Scientist: A phenylalanine on one of the target's helices lies against two of the binder's hydrophobic side chains, so I'll take my bearings from it. The target is a bacterial cob(I)yrinic acid a,c-diamide adenosyltransferase, and the binder is a 73-residue minibinder.

Target sequence: MKHRGIILIFTGNGKGKTTAAVGCSARMLGWRKRVVYCTFFKNSLSGEIKILKKMDGCKLYMFCCKYPTFSGKNINRKEFEKFFNVEWNNFLKQFRKIKSCDLLVMDEILIAIRDNLIKESDLFSFIKQAQKQMPGMNIILTGRGRAKTIFEIADIITEMRCIKHPYPYIKASKGIEY

Starting binder: GLSSAEYRRRFAELRERLKKGDREAADEAAELYQEAADNGFLESSAETIQAMRQNIKLAELFVEKAENILESQ

Here is the predicted structure of the unmutated complex.
Amino acid sequence: MKHRGIILIFTGNGKGKTTAAVGCSARMLGWRKRVVYCTFFKNSLSGEIKILKKMDGCKLYMFCCKYPTFSGKNINRKEFEKFFNVEWNNFLKQFRKIKSCDLLVMDEILIAIRDNLIKESDLFSFIKQAQKQMPGMNIILTGRGRAKTIFEIADIITEMRCIKHPYPYIKASKGIEY
Amino acid sequence: GLSSAEYRRRFAELRERLKKGDREAADEAAELYQEAADNGFLESSAETIQAMRQNIKLAELFVEKAENILESQ
């Protein structure tokens, strides 16, 4: 008896979204399952990137680059939209090559919805196609922002809320912040 | 063949030229990107290369992505 995989969302303004996705990935790999971990705005200096690329059964794909601030930059929003659209299509092409996957992580993708870099309907269409292609595959989506349609089809939604934070009194540190 | 560190250094030099509006750097960056991809350091597509050649700002963004990927290696 087979049923579709679980769709999980880790969202909210608090710490823990990426950490939870990495933890779920580690659990899958511990059961010798296959993980495809896709990040859409991650800096390579983050400690989790260093370990994910070394884990057997985990394929790491990095799309785009660190999310820019547009104030005072020589690259504007329109140019970044074009860049993201090329990278979204590259992601779709790469996913079509995947033969077997038990967990797909799309880390930070909800920021793209929040900031209108892609339409929510585009992500919804991808999820439906991905579930048809690999019915037992689980999907994790992370990022700040809300996506009504995507949230409605999710089986688990966890909101990370920032209750207390030491900014500006404590500097970011390796291992906790990156 | 070049190492990932040498590719990253060359991309960093091109990114500085791209920031200054050097249009020849965009073609050079697209060529380097394809070469690095052909040698297994990057993933490439015709759309990526075309975007880099046609738009200096997109070339800058793809060079930044390349540096990011190569640094993780």

Colleague: That residue is the target's Phe83, and it meets Leu61 and Phe62 on the binder's fourth helix. All the structures and binding effects here are computed, not measured.

Scientist: What happens with Glu47 to Leu? This glutamate, on the binder's third helix, forms a salt bridge with target Lys93.

Colleague: The edit is predicted to impair binding severely, and the variant has no reliable placement on the target. Leucine may be a poor fit here, though that doesn't establish that the salt bridge is essential. The starting binder remains the working design.

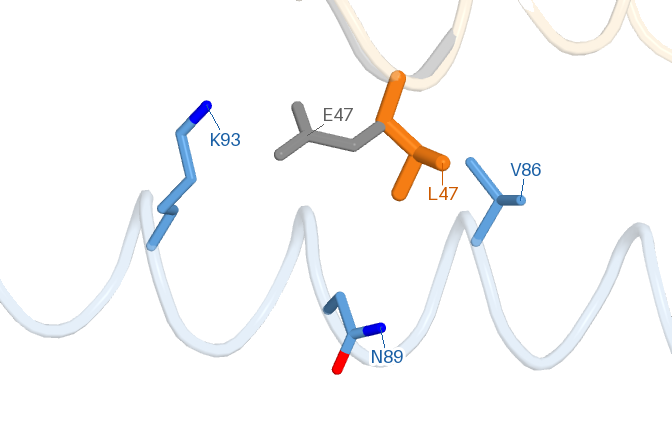
Glu47 to Leu, overlaid on the earlier pose near target Val86, Asn89 and Lys93, with the old side chain gray, the new one orange and target residues blue. Each close-up shows one of several predicted models, with close polar atoms joined by dashes; the text follows the consensus of the predictions, so the two can differ.

Scientist: And Leu58 to Gln, on the fourth helix? The leucine rests against target Lys82.

Colleague: Binding is predicted to be greatly impaired, with no convincing pose, so the leucine stays. A polar amide is probably a poor partner for the hydrocarbon stretch of that lysine.

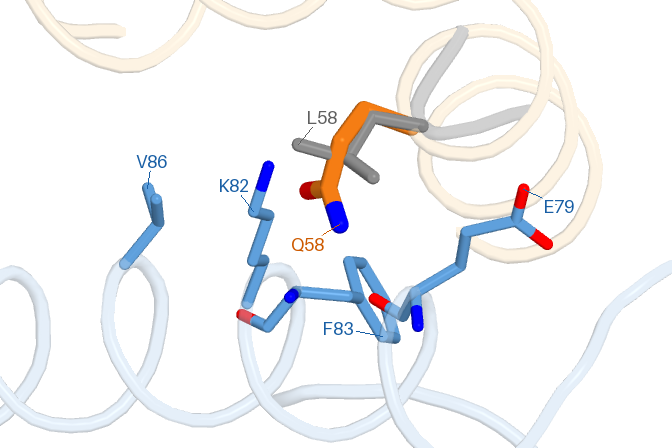
Leu58 to Gln, overlaid on the earlier pose, with target Glu79, Lys82, Phe83 and Val86.

Scientist: Binder Phe62 touches target Phe83, Val86 and Glu87. How does Phe62 to Leu fare?

Colleague: It is predicted to impair binding heavily and is dropped. Of those three partners, leucine keeps only Phe83, and the binder shifts. Its Thr48 and Asn55 find new contacts, while its Lys57, Leu58 and Glu60 each lose one. The broad ring seems to hold the helix in place.

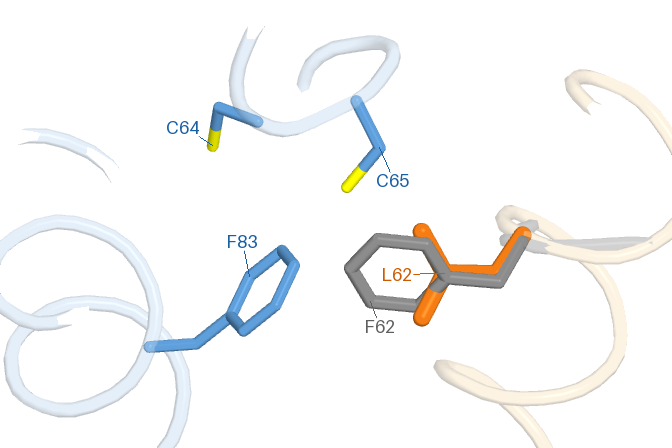
Phe62 to Leu, with the old binder overlaid on the new pose beside target Cys64, Cys65 and Phe83.

Scientist: Near the end of that helix, Ser72 hydrogen-bonds to target Lys53 through its backbone. What about Ser72 to Tyr?

Colleague: That is predicted to improve binding, and the variant becomes the working design. Tyrosine keeps the bond, adds another to the backbone of target Ser44, and lies against Ser44, Ile49, Lys50 and Lys53. Its ring likely covers surface that serine is too short to reach.

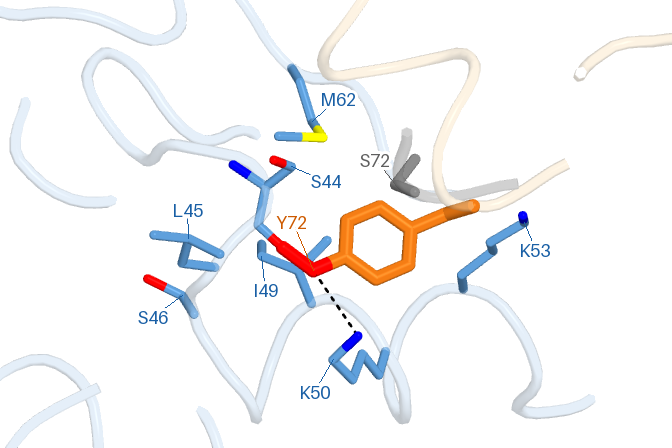
Ser72 to Tyr among target Ser44, Leu45, Ser46, Ile49, Lys50, Lys53 and Met62.

Scientist: What about Lys57 to Tyr? On the same helix, this lysine touches target Asn74 and Glu79 and hydrogen-bonds to the Asn74 backbone.

Colleague: The prediction is a large impairment of binding, so we keep lysine. Tyrosine contacts only Glu79, the pose shifts, and binder Asn68 no longer rests against target Ser44. A flexible, positive side chain probably suits the acidic neighbor better than a rigid ring does.

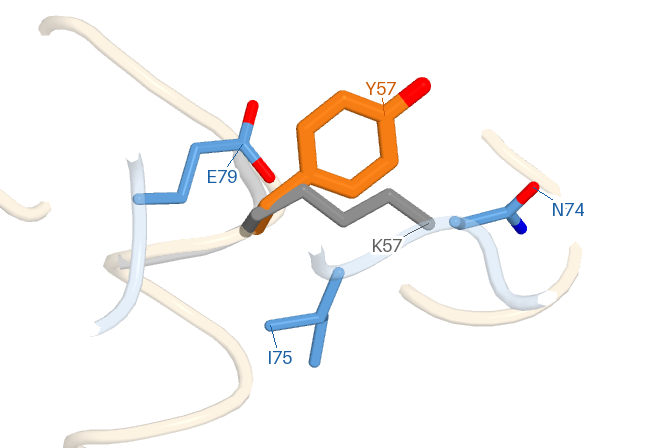
Lys57 to Tyr beside target Asn74, Ile75 and Glu79.

Scientist: In the working design, Asn68 touches and hydrogen-bonds to target Ser44. What does Asn68 to Tyr do?

Colleague: Binding is predicted to improve, and the edit carries forward. The ring meets target Lys42, Ser44, Leu45, Met62 and Cys65, with a hydrogen bond to the Ser44 backbone. The binder's Glu43, Lys65 and Tyr72 also gain contacts. The ring appears to fill a partly hydrophobic space between the target's loops and strand.

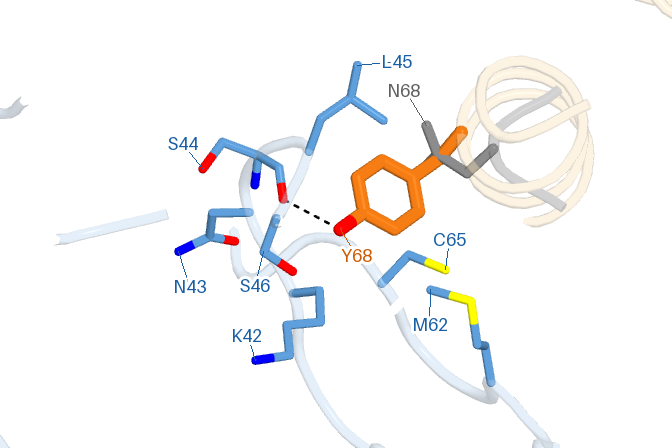
Asn68 to Tyr among target Lys42, Asn43, Ser44, Leu45, Ser46, Met62 and Cys65.

Scientist: Consider Glu16 to Arg, Glu43 to Leu, Glu47 to Ala and Tyr68 to Phe together. Glu16, on the first helix, has no lasting target contact. Glu43, in a loop, touches target Tyr61 and hydrogen-bonds to Gln94. Glu47 has its salt bridge, and Tyr68 sits as you describe.

Colleague: Together they are predicted to improve binding, and all four enter the working design. Arg16 still has no steady partner, Leu43 leans on target Gln94, and Ala47 just grazes target Val86. Phe68 loses the hydrogen bond but keeps the ring's neighbors and adds target Asn43 and Lys66. No single edit can take the credit, but neither that bond nor the Lys93 salt bridge appears indispensable.

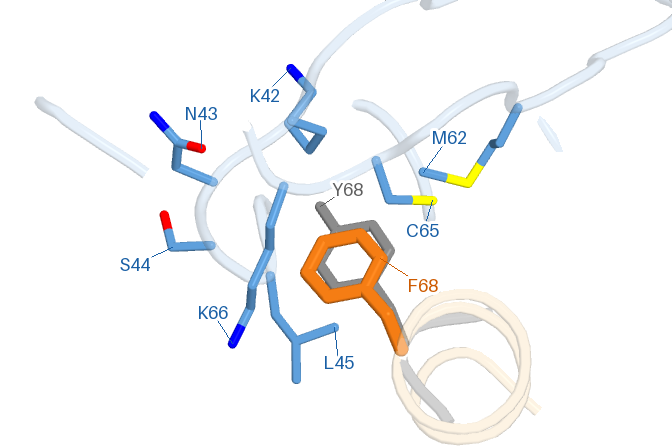
Tyr68 to Phe among target Lys42, Asn43, Ser44, Leu45, Met62, Cys65 and Lys66.

Scientist: Binder Glu60 now only brushes target Ile75. Does Glu60 to Ala matter?

Colleague: Predicted binding is essentially unchanged, and the working design keeps glutamate. Alanine makes no persistent contact, which suggests this position contributes little.

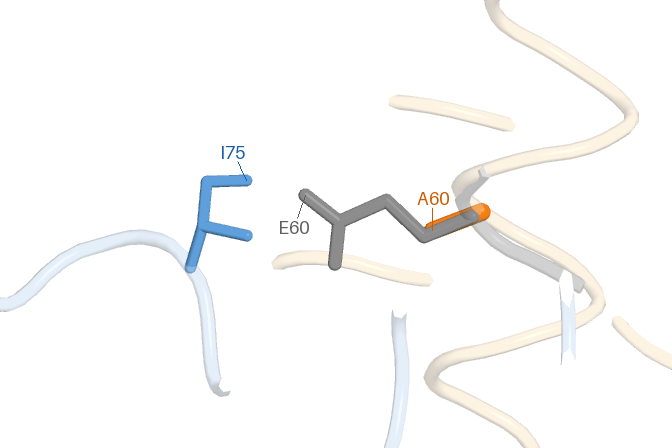
Glu60 to Ala near target Ile75.

Scientist: Take Leu43 to Glu, Phe68 to Lys, Glu71 to Arg and Tyr72 to Ser. Leu43 touches target Gln94, Phe68 sits among the loops, and Glu71 touches target Leu45. Tyr72 now meets target Leu45, Ile49, Lys50, Lys53 and Met62, and hydrogen-bonds with Ser46 and Lys53.

Colleague: This set is predicted to impair binding drastically and is discarded. No dependable pose emerges. It removes both rings and adds positive charge near several target lysines. Either could hurt, but the effects can't be separated.

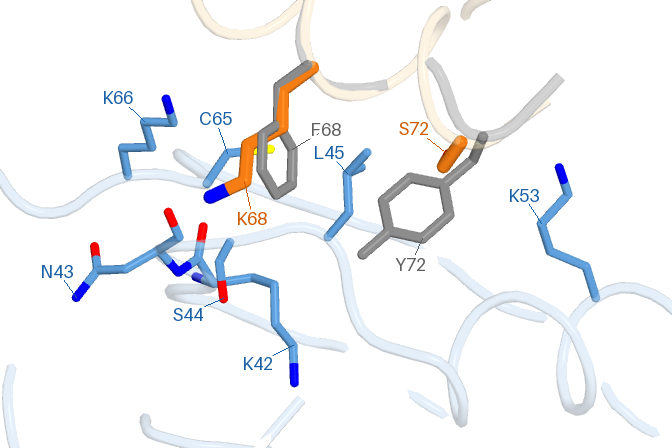
Tyr72 to Ser and Phe68 to Lys, overlaid on the earlier pose, with target Lys42, Asn43, Ser44, Leu45, Lys53, Cys65 and Lys66.

Scientist: How about Leu58 to Ile, Lys65 to Ser, Ile69 to Leu and Tyr72 to Ser? Leu58 touches target Lys82 and Phe83. Lys65 forms a salt bridge with target Glu87, touches Cys65 and hydrogen-bonds to the Met62 backbone. Ile69 meets target Met62 and Cys65, and Tyr72 is as before.

Colleague: The combination is predicted to impair binding, so the working design stands. Ile58 trades target Phe83 for Glu79. Ser65 hydrogen-bonds to the backbone of target Cys65 but gives up the salt bridge and the Met62 bond. Leu69 keeps both partners, while Ser72 retains only its backbone bond to target Lys53. Losing the ring plausibly contributes, given the earlier single edit there, though the others may too.

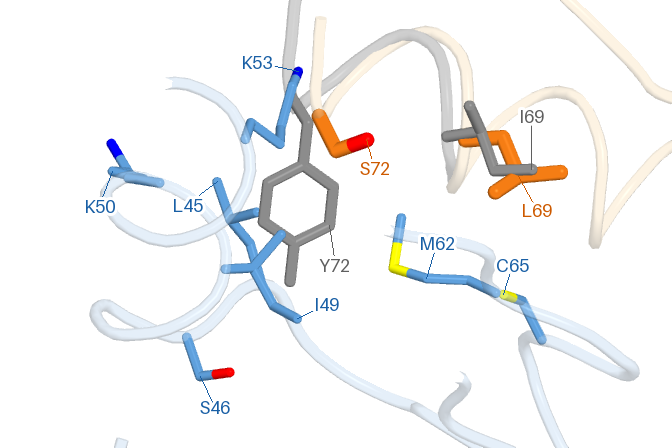
Tyr72 to Ser and Ile69 to Leu, with target Leu45, Ser46, Ile49, Lys50, Lys53, Met62 and Cys65.

Scientist: What about Glu71 to Lys alone? The glutamate's one partner is target Leu45.

Colleague: A steep loss of binding is predicted, with no trustworthy pose, so glutamate stays. That one contact doesn't explain it. Repulsion from the target's lysines in this region is possible, and would also fit the variant carrying Arg71.

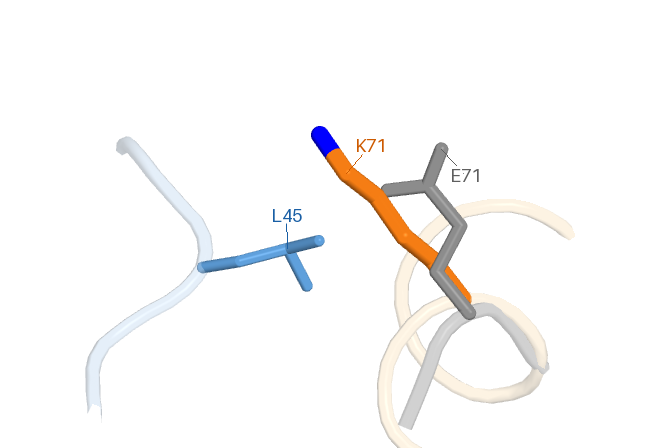
Glu71 to Lys, overlaid on the earlier pose beside target Leu45.

Scientist: Thr48, on the binder's third helix, hydrogen-bonds to target Asn90. What follows from Thr48 to Gln?

Colleague: It is predicted to impair binding and isn't kept. Glutamine preserves the bond and reaches target Val86, but binder Leu61 loses touch with target Phe80. The longer side chain may nudge the neighboring hydrophobic contacts out of place.

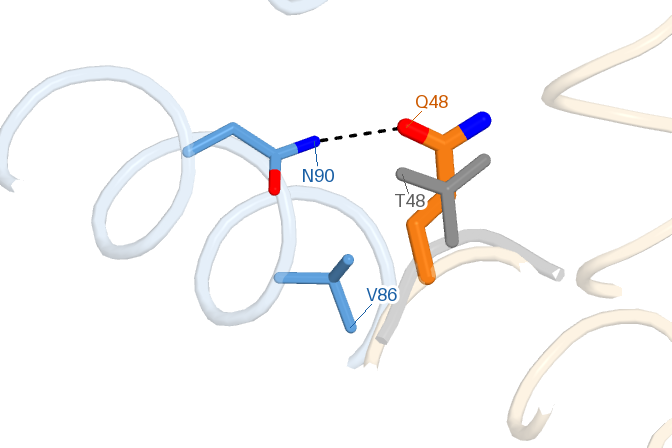
Thr48 to Gln beside target Val86 and Asn90.

Scientist: And Leu58 to Tyr, where the leucine lies against target Lys82 and Phe83?

Colleague: Here binding is predicted to be badly impaired, and the variant finds no credible placement. Leucine stays. Taken with the glutamine result, this suggests the spot favors a nonpolar side chain of moderate size.

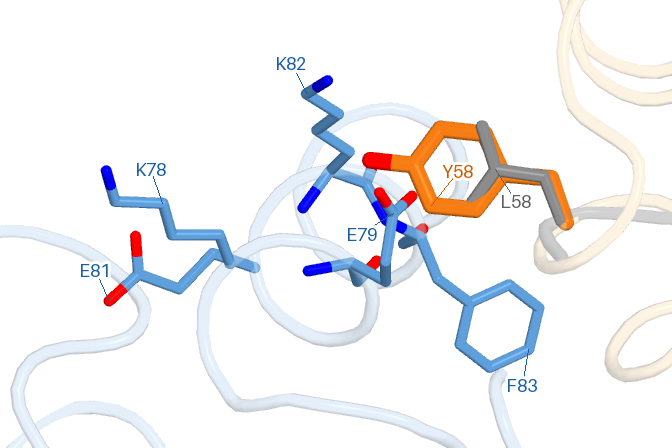
Leu58 to Tyr, overlaid on the earlier pose, with target Lys78, Glu79, Glu81, Lys82 and Phe83.

Scientist: Suppose we combine Asn55 to Gln, Phe62 to Ile, Ile69 to Met and Tyr72 to Asn. Asn55, in a loop, hydrogen-bonds to target Glu79. Phe62 spans target Phe83, Val86 and Glu87, Ile69 touches target Met62 and Cys65, and Tyr72 covers the patch around target Ile49.

Colleague: Those edits are predicted to impair binding profoundly, leaving the pose unresolved, and none is adopted. Removing the rings at 62 and 72 is a likely cause, judging by the single edits, but I can't apportion the loss.

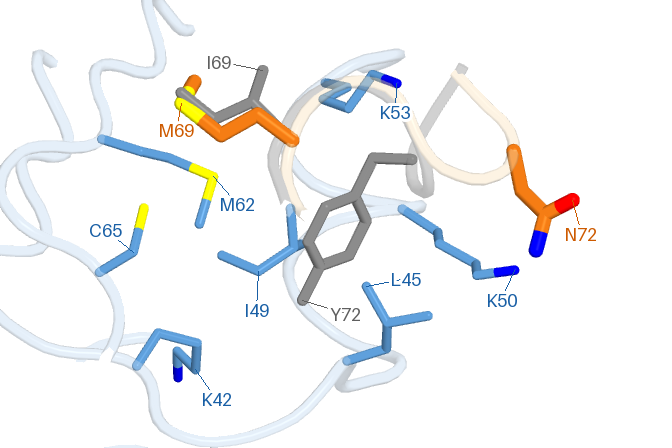
Tyr72 to Asn and Ile69 to Met, overlaid on the earlier pose, with target Lys42, Leu45, Ile49, Lys50, Lys53, Met62 and Cys65.

Scientist: What of Ser45 to Thr, Leu61 to Phe, Phe62 to Tyr and Phe68 to Trp? Ser45, in a loop, hydrogen-bonds to target Asn90. Leu61 touches target Ile75, Phe80 and Phe83, while Phe62 and Phe68 keep their usual partners.

Colleague: The variant is predicted to impair binding sharply and is set aside. The binder sits differently. Thr45 meets target Leu60 and Met62, Phe61 takes over the old partners of Phe62, Tyr62 touches only target Glu87, and Trp68 moves to target Ile75 and Phe83. The combined bulk may not fit the original arrangement.

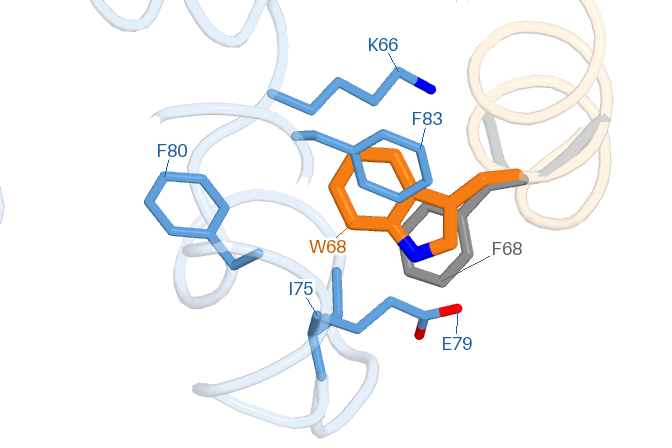
Phe68 to Trp, with the old binder overlaid on the new pose beside target Lys66, Ile75, Glu79, Phe80 and Phe83.

Scientist: Which design comes out best overall?

Colleague: The working design, carrying Glu16 to Arg, Glu43 to Leu, Glu47 to Ala, Asn68 to Phe and Ser72 to Tyr. It is predicted to bind far better than the start, with a confidently modelled interface.

Final binder: GLSSAEYRRRFAELRRRLKKGDREAADEAAELYQEAADNGFLLSSAATIQAMRQNIKLAELFVEKAEFILEYQ

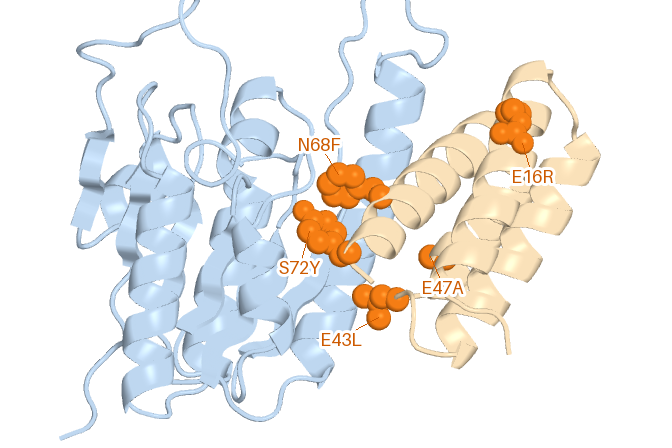
The final complex, with the target pale blue, the binder pale orange and side chains that differ from the start as orange spheres.

Scientist: So what does this target want from a binder?

Colleague: The predictions favor a helix that covers two patches. Around target Phe83, the binder offers Leu58, Leu61 and the ring of Phe62. Around target Leu45 and Met62, it offers Phe or Tyr at 68 and Tyr72, with Ile69 alongside. Polar support comes from binder Lys57 and Asn55 at target Glu79, Lys65 at target Glu87, and the small Ser45 and Thr48 at target Asn90, though only Lys57 and Thr48 are probed singly.

The predictions argue against shrinking the rings at binder positions 62 and 72, and against Leu at 47, Gln at 48, Tyr at 57, Gln or Tyr at 58, and positive charge at 71. Added bulk is favored where it reaches uncovered surface without displacing the contacts already made.